# Side-chain chemistry at a minibinder interface with a Cohnella leucine-rich repeat protein

A surface that mixes charged and apolar side chains poses a chemical problem: a binder must exclude water from the hydrocarbon without burying charges that have no partner. The site considered here, on a leucine-rich repeat (LRR) protein from Cohnella, was of this kind, with arginines interspersed among leucine, isoleucine and valine and a basic N-terminal segment nearby.

Target sequence: MLIRKKPVAKRVGTKAVNPFLELFAGTNFTGTSRRLRGSLGIRNLTSVGLNNTIESLRFTTAAGLTGTVVLFEGTGYSGDFVKFNPTASIPDLSVLNFDNQASSLVVSSLALSDAEIATIQESGTDLAEVLRKIRAARARRGGRRGR

Starting sequence of the 90-residue helical minibinder: MSKFEKLFKEFAKDPEGLIEIAKDEKLSDEFLAYIDSKEGAKEFVKAVKKALDPDVDMSEEDMLYFYLTGAFDPDVADELTDKAIERANQ

Computed backbone of the complex, before any changes:
Amino acid sequence: MLIRKKPVAKRVGTKAVNPFLELFAGTNFTGTSRRLRGSLGIRNLTSVGLNNTIESLRFTTAAGLTGTVVLFEGTGYSGDFVKFNPTASIPDLSVLNFDNQASSLVVSSLALSDAEIATIQESGTDLAEVLRKIRAARARRGGRRGR
Amino acid sequence: MSKFEKLFKEFAKDPEGLIEIAKDEKLSDEFLAYIDSKEGAKEFVKAVKKALDPDVDMSEEDMLYFYLTGAFDPDVADELTDKAIERANQ
């Protein structure tokens, strides 16, 4: 593997786009890698060139922030899933029986509950809209409970 | 059609194209010069978006970052993402 390094202008004042997900083709964080930042989804890992290549991952966020990564067995966020919160360092997904099992994934800056993940699975089509609804519901429910 | 143009045309379907470009100093210089232009940046964003939109829920910026980190250091991918978005909108 060769990564071309461009002469780097400084990265001072780097915006922290959290959470961060690193996906690795080999166990123990080896092999080719891809990185994802922020809240997003991949509905079909095979079609984006990640089929049969995810064997380890790291999932991080800035101190004091939350996040969730969810790996789904089926495409379109369907089927069984495993989830991780930051900071997670998974050197071998096969010990969880999830190597080559993931067909889709979601990354969120929220600490998603299983019920919220089920809502994502049931929506079927528009992750951004579902996540906006979840954020709105949390805000309306009173993330400020103290009244 | 040059080798660069062929690889560029195909990279959205297969990230190996970017890796081949990154491994070759001449091709990577051509790529960097290309996406530094308004037309090249627009083509890059358009190609990535067209390849990914049906199968991802991501912003254009995050799509570019995702593909670029397959071939470039994260710092470089971050810079190239910002540049491509800026040029595409000028």

All structures and shifts in binding were computed from modelled interfaces, and none was measured. Each mutant was made from, and compared with, the current lead, meaning the best design up to that point.

## The apolar patch and its surroundings

The first mutant changed F to W at position 66, in binder helix 5, where the phenyl ring had rested against target residues R34, L36, I42, V48 and L50. In summary, the prediction was a large setback. Tryptophan kept R34, L36 and V48 but lost I42 and L50, and binder L52 separated from target V48. The larger indole probably could not settle into the same space.

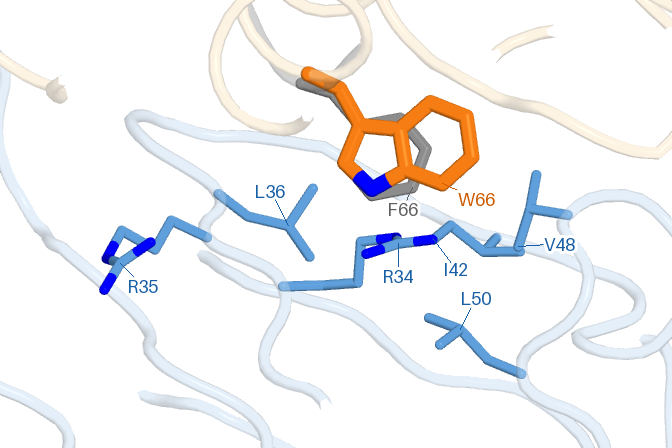
F to W at position 66 beside target R34, L36, I42, V48 and L50, with the old side chain gray, the new one orange and target residues blue. Only one of the repeated predictions is pictured each time, with dashes for its possible hydrogen bonds; some don't hold up in repeat predictions, and the text doesn't count them.

D to W at position 73 replaced a loop aspartate that grazed target I3. This mutant's affinity was estimated to be close to that of the current lead, and it was not kept. The tryptophan lay against target K5, but contact with a flexible lysine probably offered little net gain.

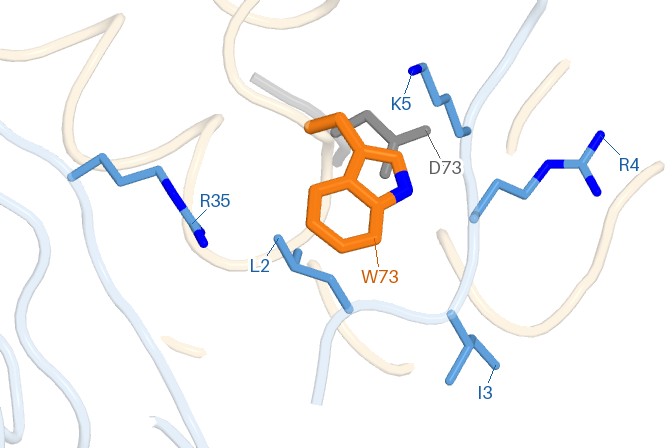
D to W at position 73, with target L2, I3, R4, K5 and R35.

A to L at position 22 enlarged a helix 2 residue in marginal contact with target L2. The binder's modelled hold on the target was stronger, and the mutant became the current lead. Leucine made no lasting target contact, but binder D55 gained a backbone hydrogen bond with target N44, and binder D62 met target L40. The benefit may have arisen indirectly, through the binder's own packing.

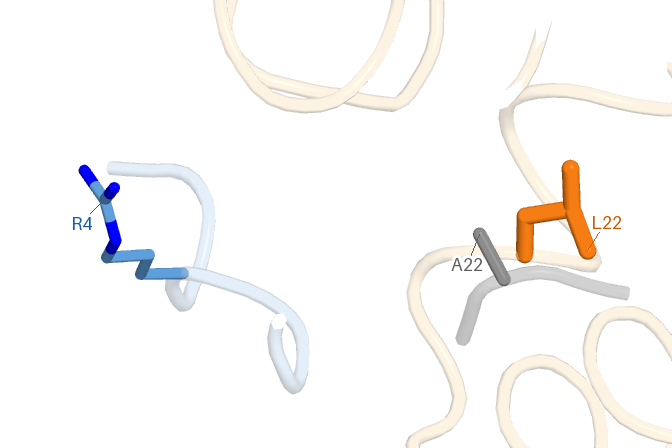
A to L at position 22, with target R4.

The next mutant combined I to V at position 19, F to K at position 66 and L to T at position 80. Binder I19 had brushed target R34, F66 had occupied the apolar patch, and L80 had touched target V8. The computed result was a severe setback. No reliable binding arrangement emerged. A lysine facing apolar residues and arginines was a plausible cause, although the changes were not tested separately.

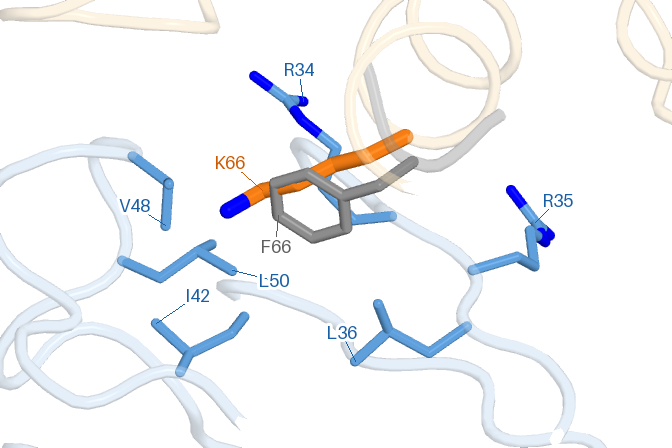
F to K at position 66, with the mutant laid onto the earlier design's pose beside target R34, L36, I42, V48 and L50.

E to K at position 16 reversed a charge in helix 2 that only skimmed target T32, R34 and G49. Affinity was estimated to be lower than that of the current lead. Lysine found no stable partner, and contacts were lost between binder L52 and target V48 and between binder D62 and target L40. Repulsion from the basic target surface may have contributed.

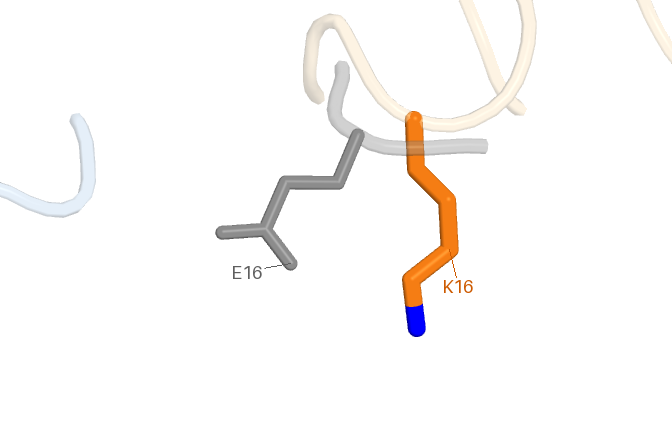
E to K at position 16, with the old binder laid onto the new pose and no target residue close enough to draw.

## Helix 6 and the binder loops

D to T at position 78 removed a helix 6 carboxylate that formed salt bridges with target R11 and R37. The predicted hold was essentially unchanged, and the current lead stayed. Threonine scarcely reached R37, suggesting that the bridges had contributed little, as is common when water competes for surface charges.

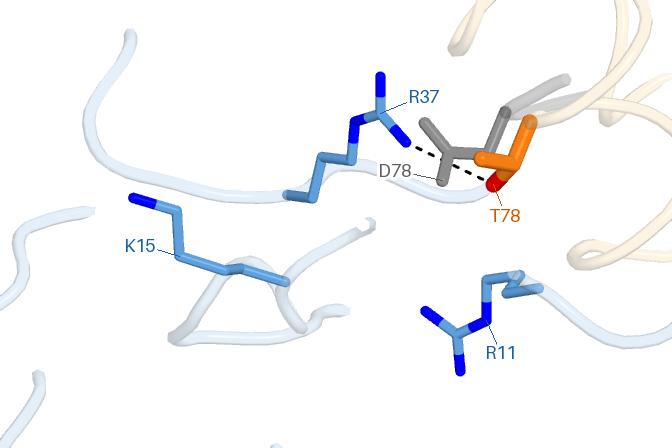
D to T at position 78, with target R11, K15 and R37.

M to V at position 58 shortened a loop residue lying across target L40 and I42. The prediction amounted to a major setback. Valine reached only L40, while binder L52, D55 and D57 lost contacts with target V48, N44 and R43, respectively. The short, branched side chain probably could not span the surface that methionine covered, unsettling the adjoining loop.

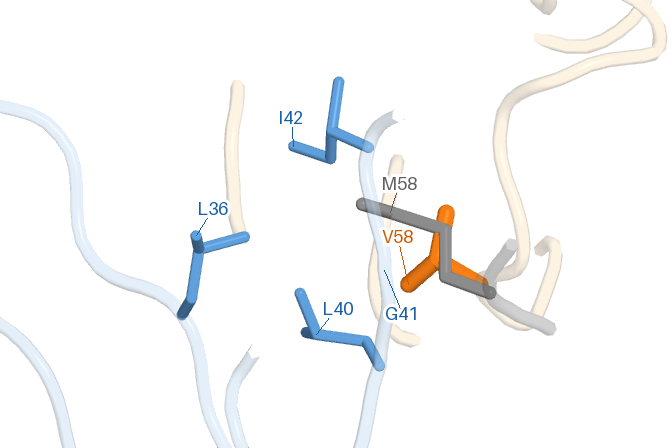
M to V at position 58, with target L36, L40, G41 and I42.

P to Q at position 15 replaced a loop proline in light contact with target R34. Estimated affinity fell below that of the current lead. Glutamine formed a hydrogen bond to R34 and binder E61 came against target R37, but the binder shifted, and its L52, D55 and D57 lost the same contacts as in the preceding mutant. Proline's rigidity may have been worth more than the added bond.

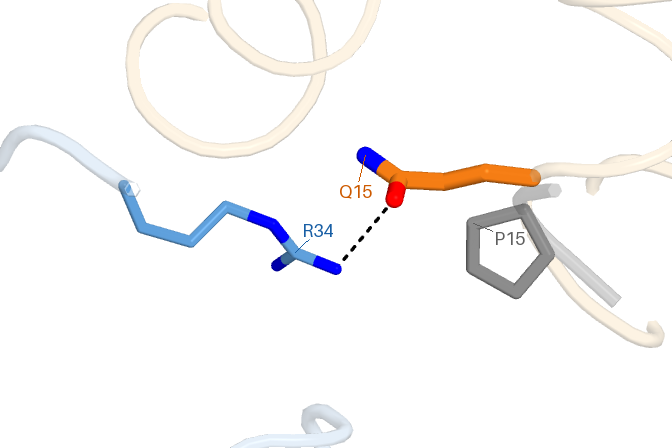
P to Q at position 15 beside target R34, with the old binder laid onto the new pose.

D to N at position 82 neutralized a helix 6 aspartate that lay against target R11 in a salt bridge. The binder's hold was computed to be stronger, and the change was carried forward. Asparagine had no persistent target contact, and binder D62 lost its salt bridge with target R37. These losses did not explain the gain.

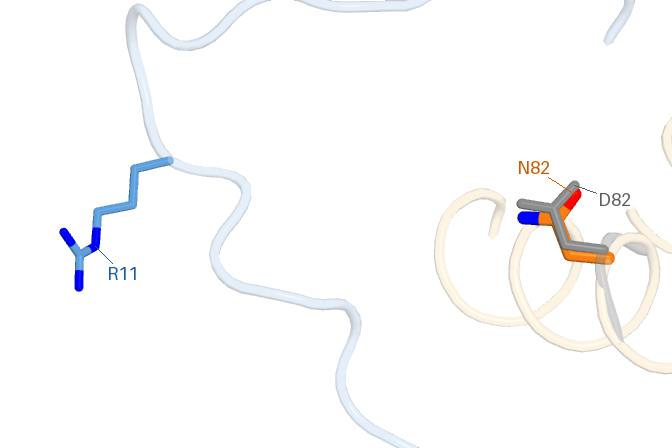
D to N at position 82, with target R11.

## Helix 5 and the scaffold behind the interface

Y to E at position 65, F to E at position 66 and T to W at position 69 were introduced together in helix 5. Binder Y65 had contacted target F20, R35 and R37, F66 had covered the apolar patch, and T69 had hydrogen-bonded to the backbone of target R35. Overall, this was a large predicted setback. The binder could not be placed with confidence. Carboxylates were probably poor replacements for aromatic rings, even near arginines, though the bulky tryptophan could also have been responsible.

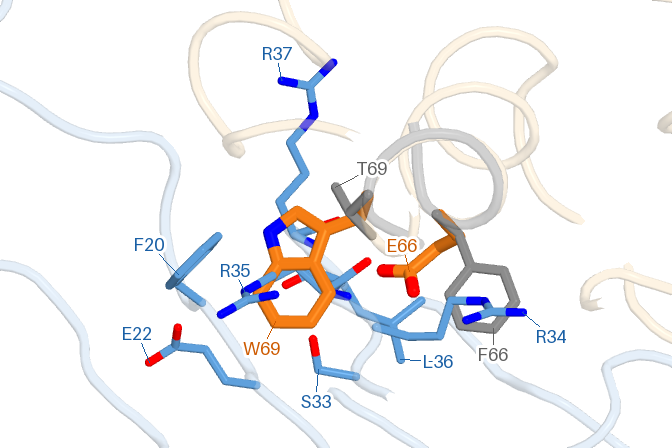
F to E at position 66 and T to W at position 69, laid onto the earlier design's pose near target F20, R34, R35, L36 and R37.

Another mutant joined F to M at position 11 in helix 1, D to L at position 53 in a loop, and I to L at position 85 in helix 6. None of the old residues touched the target consistently. Affinity was estimated to be higher than that of the current lead, and all three changes were kept. The new residues made no regular contact either, but binder P15 and E16 now met target V48 and G49, respectively. A subtle adjustment of the fold was plausible, with no single change identifiable as its source.

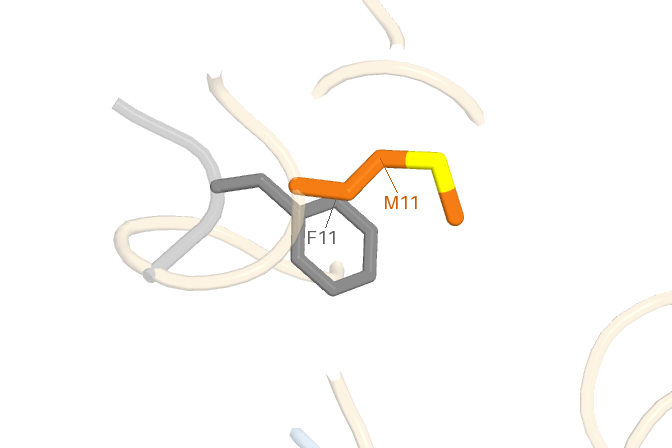
F to M at position 11, with no target residue near enough to draw.

E to I at position 25 altered a helix 3 residue that had no regular partner on the target. The modelled hold was weaker. Isoleucine also lacked a partner, yet the binder shifted on the target. Direct contacts offered no explanation.

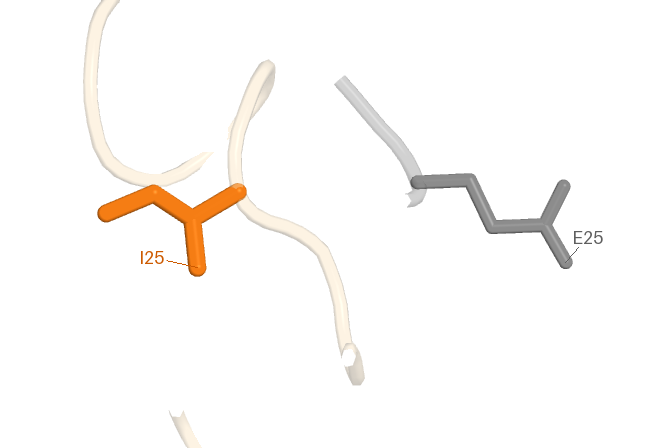
E to I at position 25, with the old binder laid onto the new pose and no target residue within drawing range.

## The arginine-rich strand and its neighbours

D to N at position 78 exchanged the carboxylate paired with target R37 for an amide. In sum, the change was predicted to be neutral, and it was not retained. A hydrogen bond to R37 replaced the salt bridge. Like the earlier threonine, this suggested that the position did not require a charge.

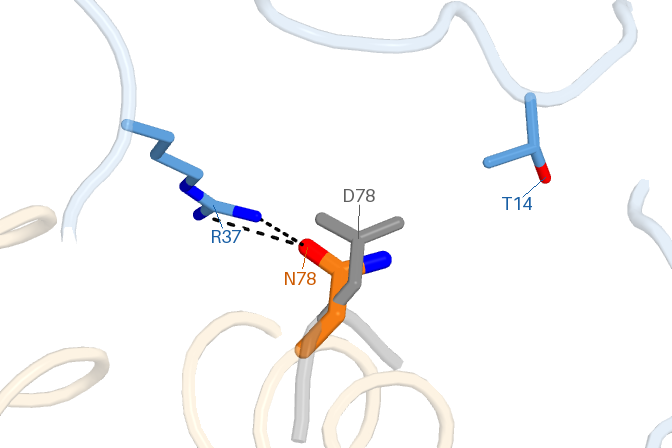
D to N at position 78, with target T14 and R37.

A to N at position 51 was combined with F to Y at position 66 and T to E at position 69. Binder A51, in helix 4, had grazed target S47, while F66 engaged the apolar patch and T69 engaged target R35. Estimated affinity was far below that of the current lead. No dependable complex was obtained, so the cause remained uncertain. Among other effects, glutamate would have removed the hydroxyl available to the target backbone.

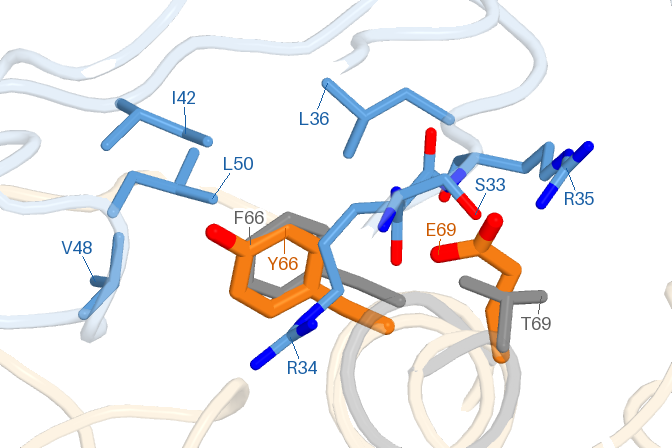
F to Y at position 66 and T to E at position 69, laid onto the earlier design's pose near target R34, R35, L36, I42, V48 and L50.

E to D at position 16, L to I at position 22 and F to Q at position 72 came together. Binder E16 had rested on target G49, L22 had no lasting contact, and loop residue F72 had brushed target I3 and R4. The predicted hold was much weaker. Aspartate formed a salt bridge with target R34, isoleucine remained without a partner, and glutamine just reached target R35. Altered helix 2 packing or loss of the aromatic ring may have outweighed the new bridge, but the effects could not be separated.

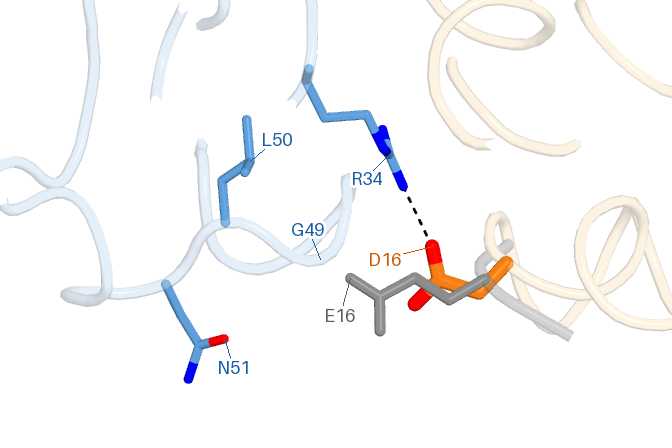
E to D at position 16, with target R34, G49, L50 and N51.

T to S at position 69 removed a methyl group from the residue that leaned on target R35 and bonded to its backbone. The computed outcome was a setback. Serine preserved both interactions and added a hydrogen bond to R35 through its own backbone, so the contacts did not account for the decline. Threonine's methyl may have improved the fit or helped orient the hydroxyl.

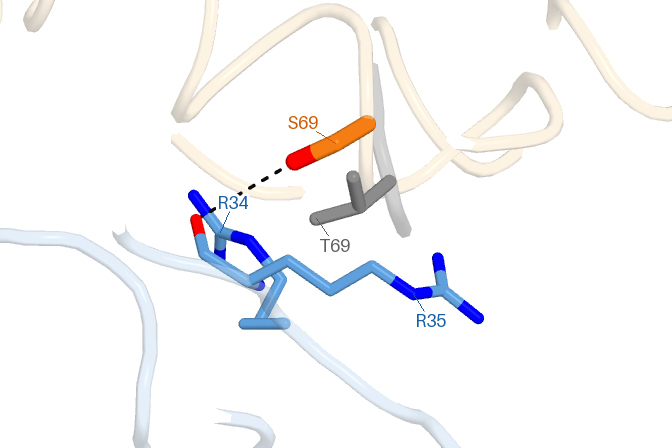
T to S at position 69, with target R34 and R35.

F to Y at position 66, now made alone, added a hydroxyl to the ring seated among target R34, L36, I42, V48 and L50. This mutant's affinity was estimated to be lower than the current lead's. Tyrosine retained all those neighbours and hydrogen-bonded to the backbone of V48. That bond probably failed to repay the cost of fitting and desolvating a hydroxyl in a largely apolar space.

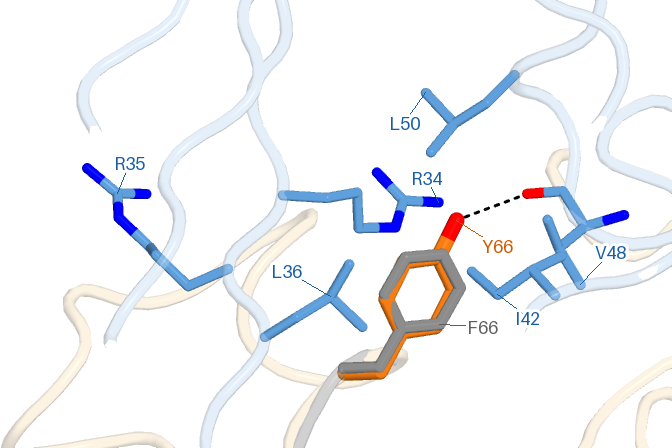
F to Y at position 66, with target R34, R35, L36, I42, V48 and L50.

D to N at position 62 neutralized a helix 5 residue touching target L40. The binder's hold was predicted to be about the same, and the current lead stood. Asparagine kept that contact and formed hydrogen bonds with the side chain and backbone of target R37. These may simply have offset the lost attraction to a basic surface.

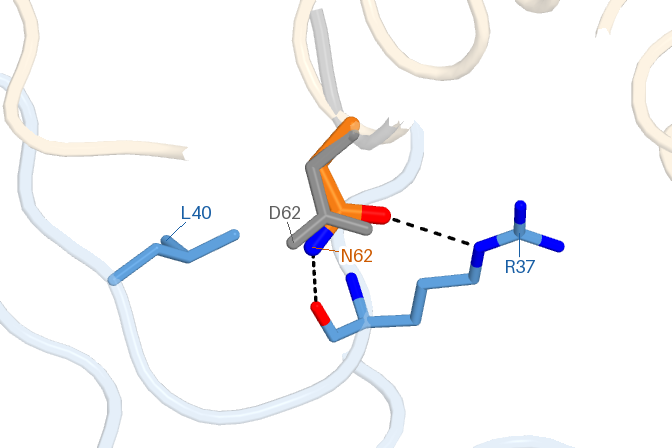
D to N at position 62, with target R37 and L40.

## The interface as a whole

The best design carried F to M at position 11, A to L at position 22, D to L at position 53, D to N at position 82 and I to L at position 85. Its predicted binding was far better than that of the starting design, and its interface was modelled with confidence. None of the new side chains made persistent contact with the target.

Sequence of the best design: MSKFEKLFKEMAKDPEGLIEILKDEKLSDEFLAYIDSKEGAKEFVKAVKKALLPDVDMSEEDMLYFYLTGAFDPDVADELTNKALERANQ

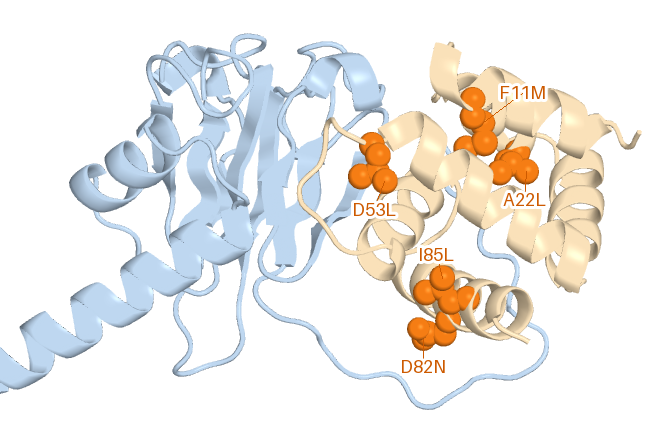
The whole final complex, with the target pale blue, the binder pale orange and side chains that differ from the start as orange spheres.

The predictions favored a closely fitted apolar centre. At binder position 66, phenylalanine suited the patch formed by target L36, I42, V48 and L50 better than a larger or more polar ring. At position 58, the long, flexible methionine reached both target L40 and I42. Threonine was preferred to serine at position 69, against target R35, and proline to glutamine at position 15. The best design also retained binder Y65 against target F20, R35 and R37, and backbone hydrogen bonds from binder D55 and D57 to target R43 and G41, although none of these binder residues was varied alone.

Despite the target's many arginines, the predictions did not require acidic side chains at binder positions 62 or 78, and they favored a neutral amide at 82. They disfavored lysine at 16, isoleucine at 25 and combined changes that put charge at 66 or 69. An added hydrogen bond or salt bridge was no assurance of tighter predicted binding. The computed gains came from leaving the central contacts intact and adjusting the scaffold around them.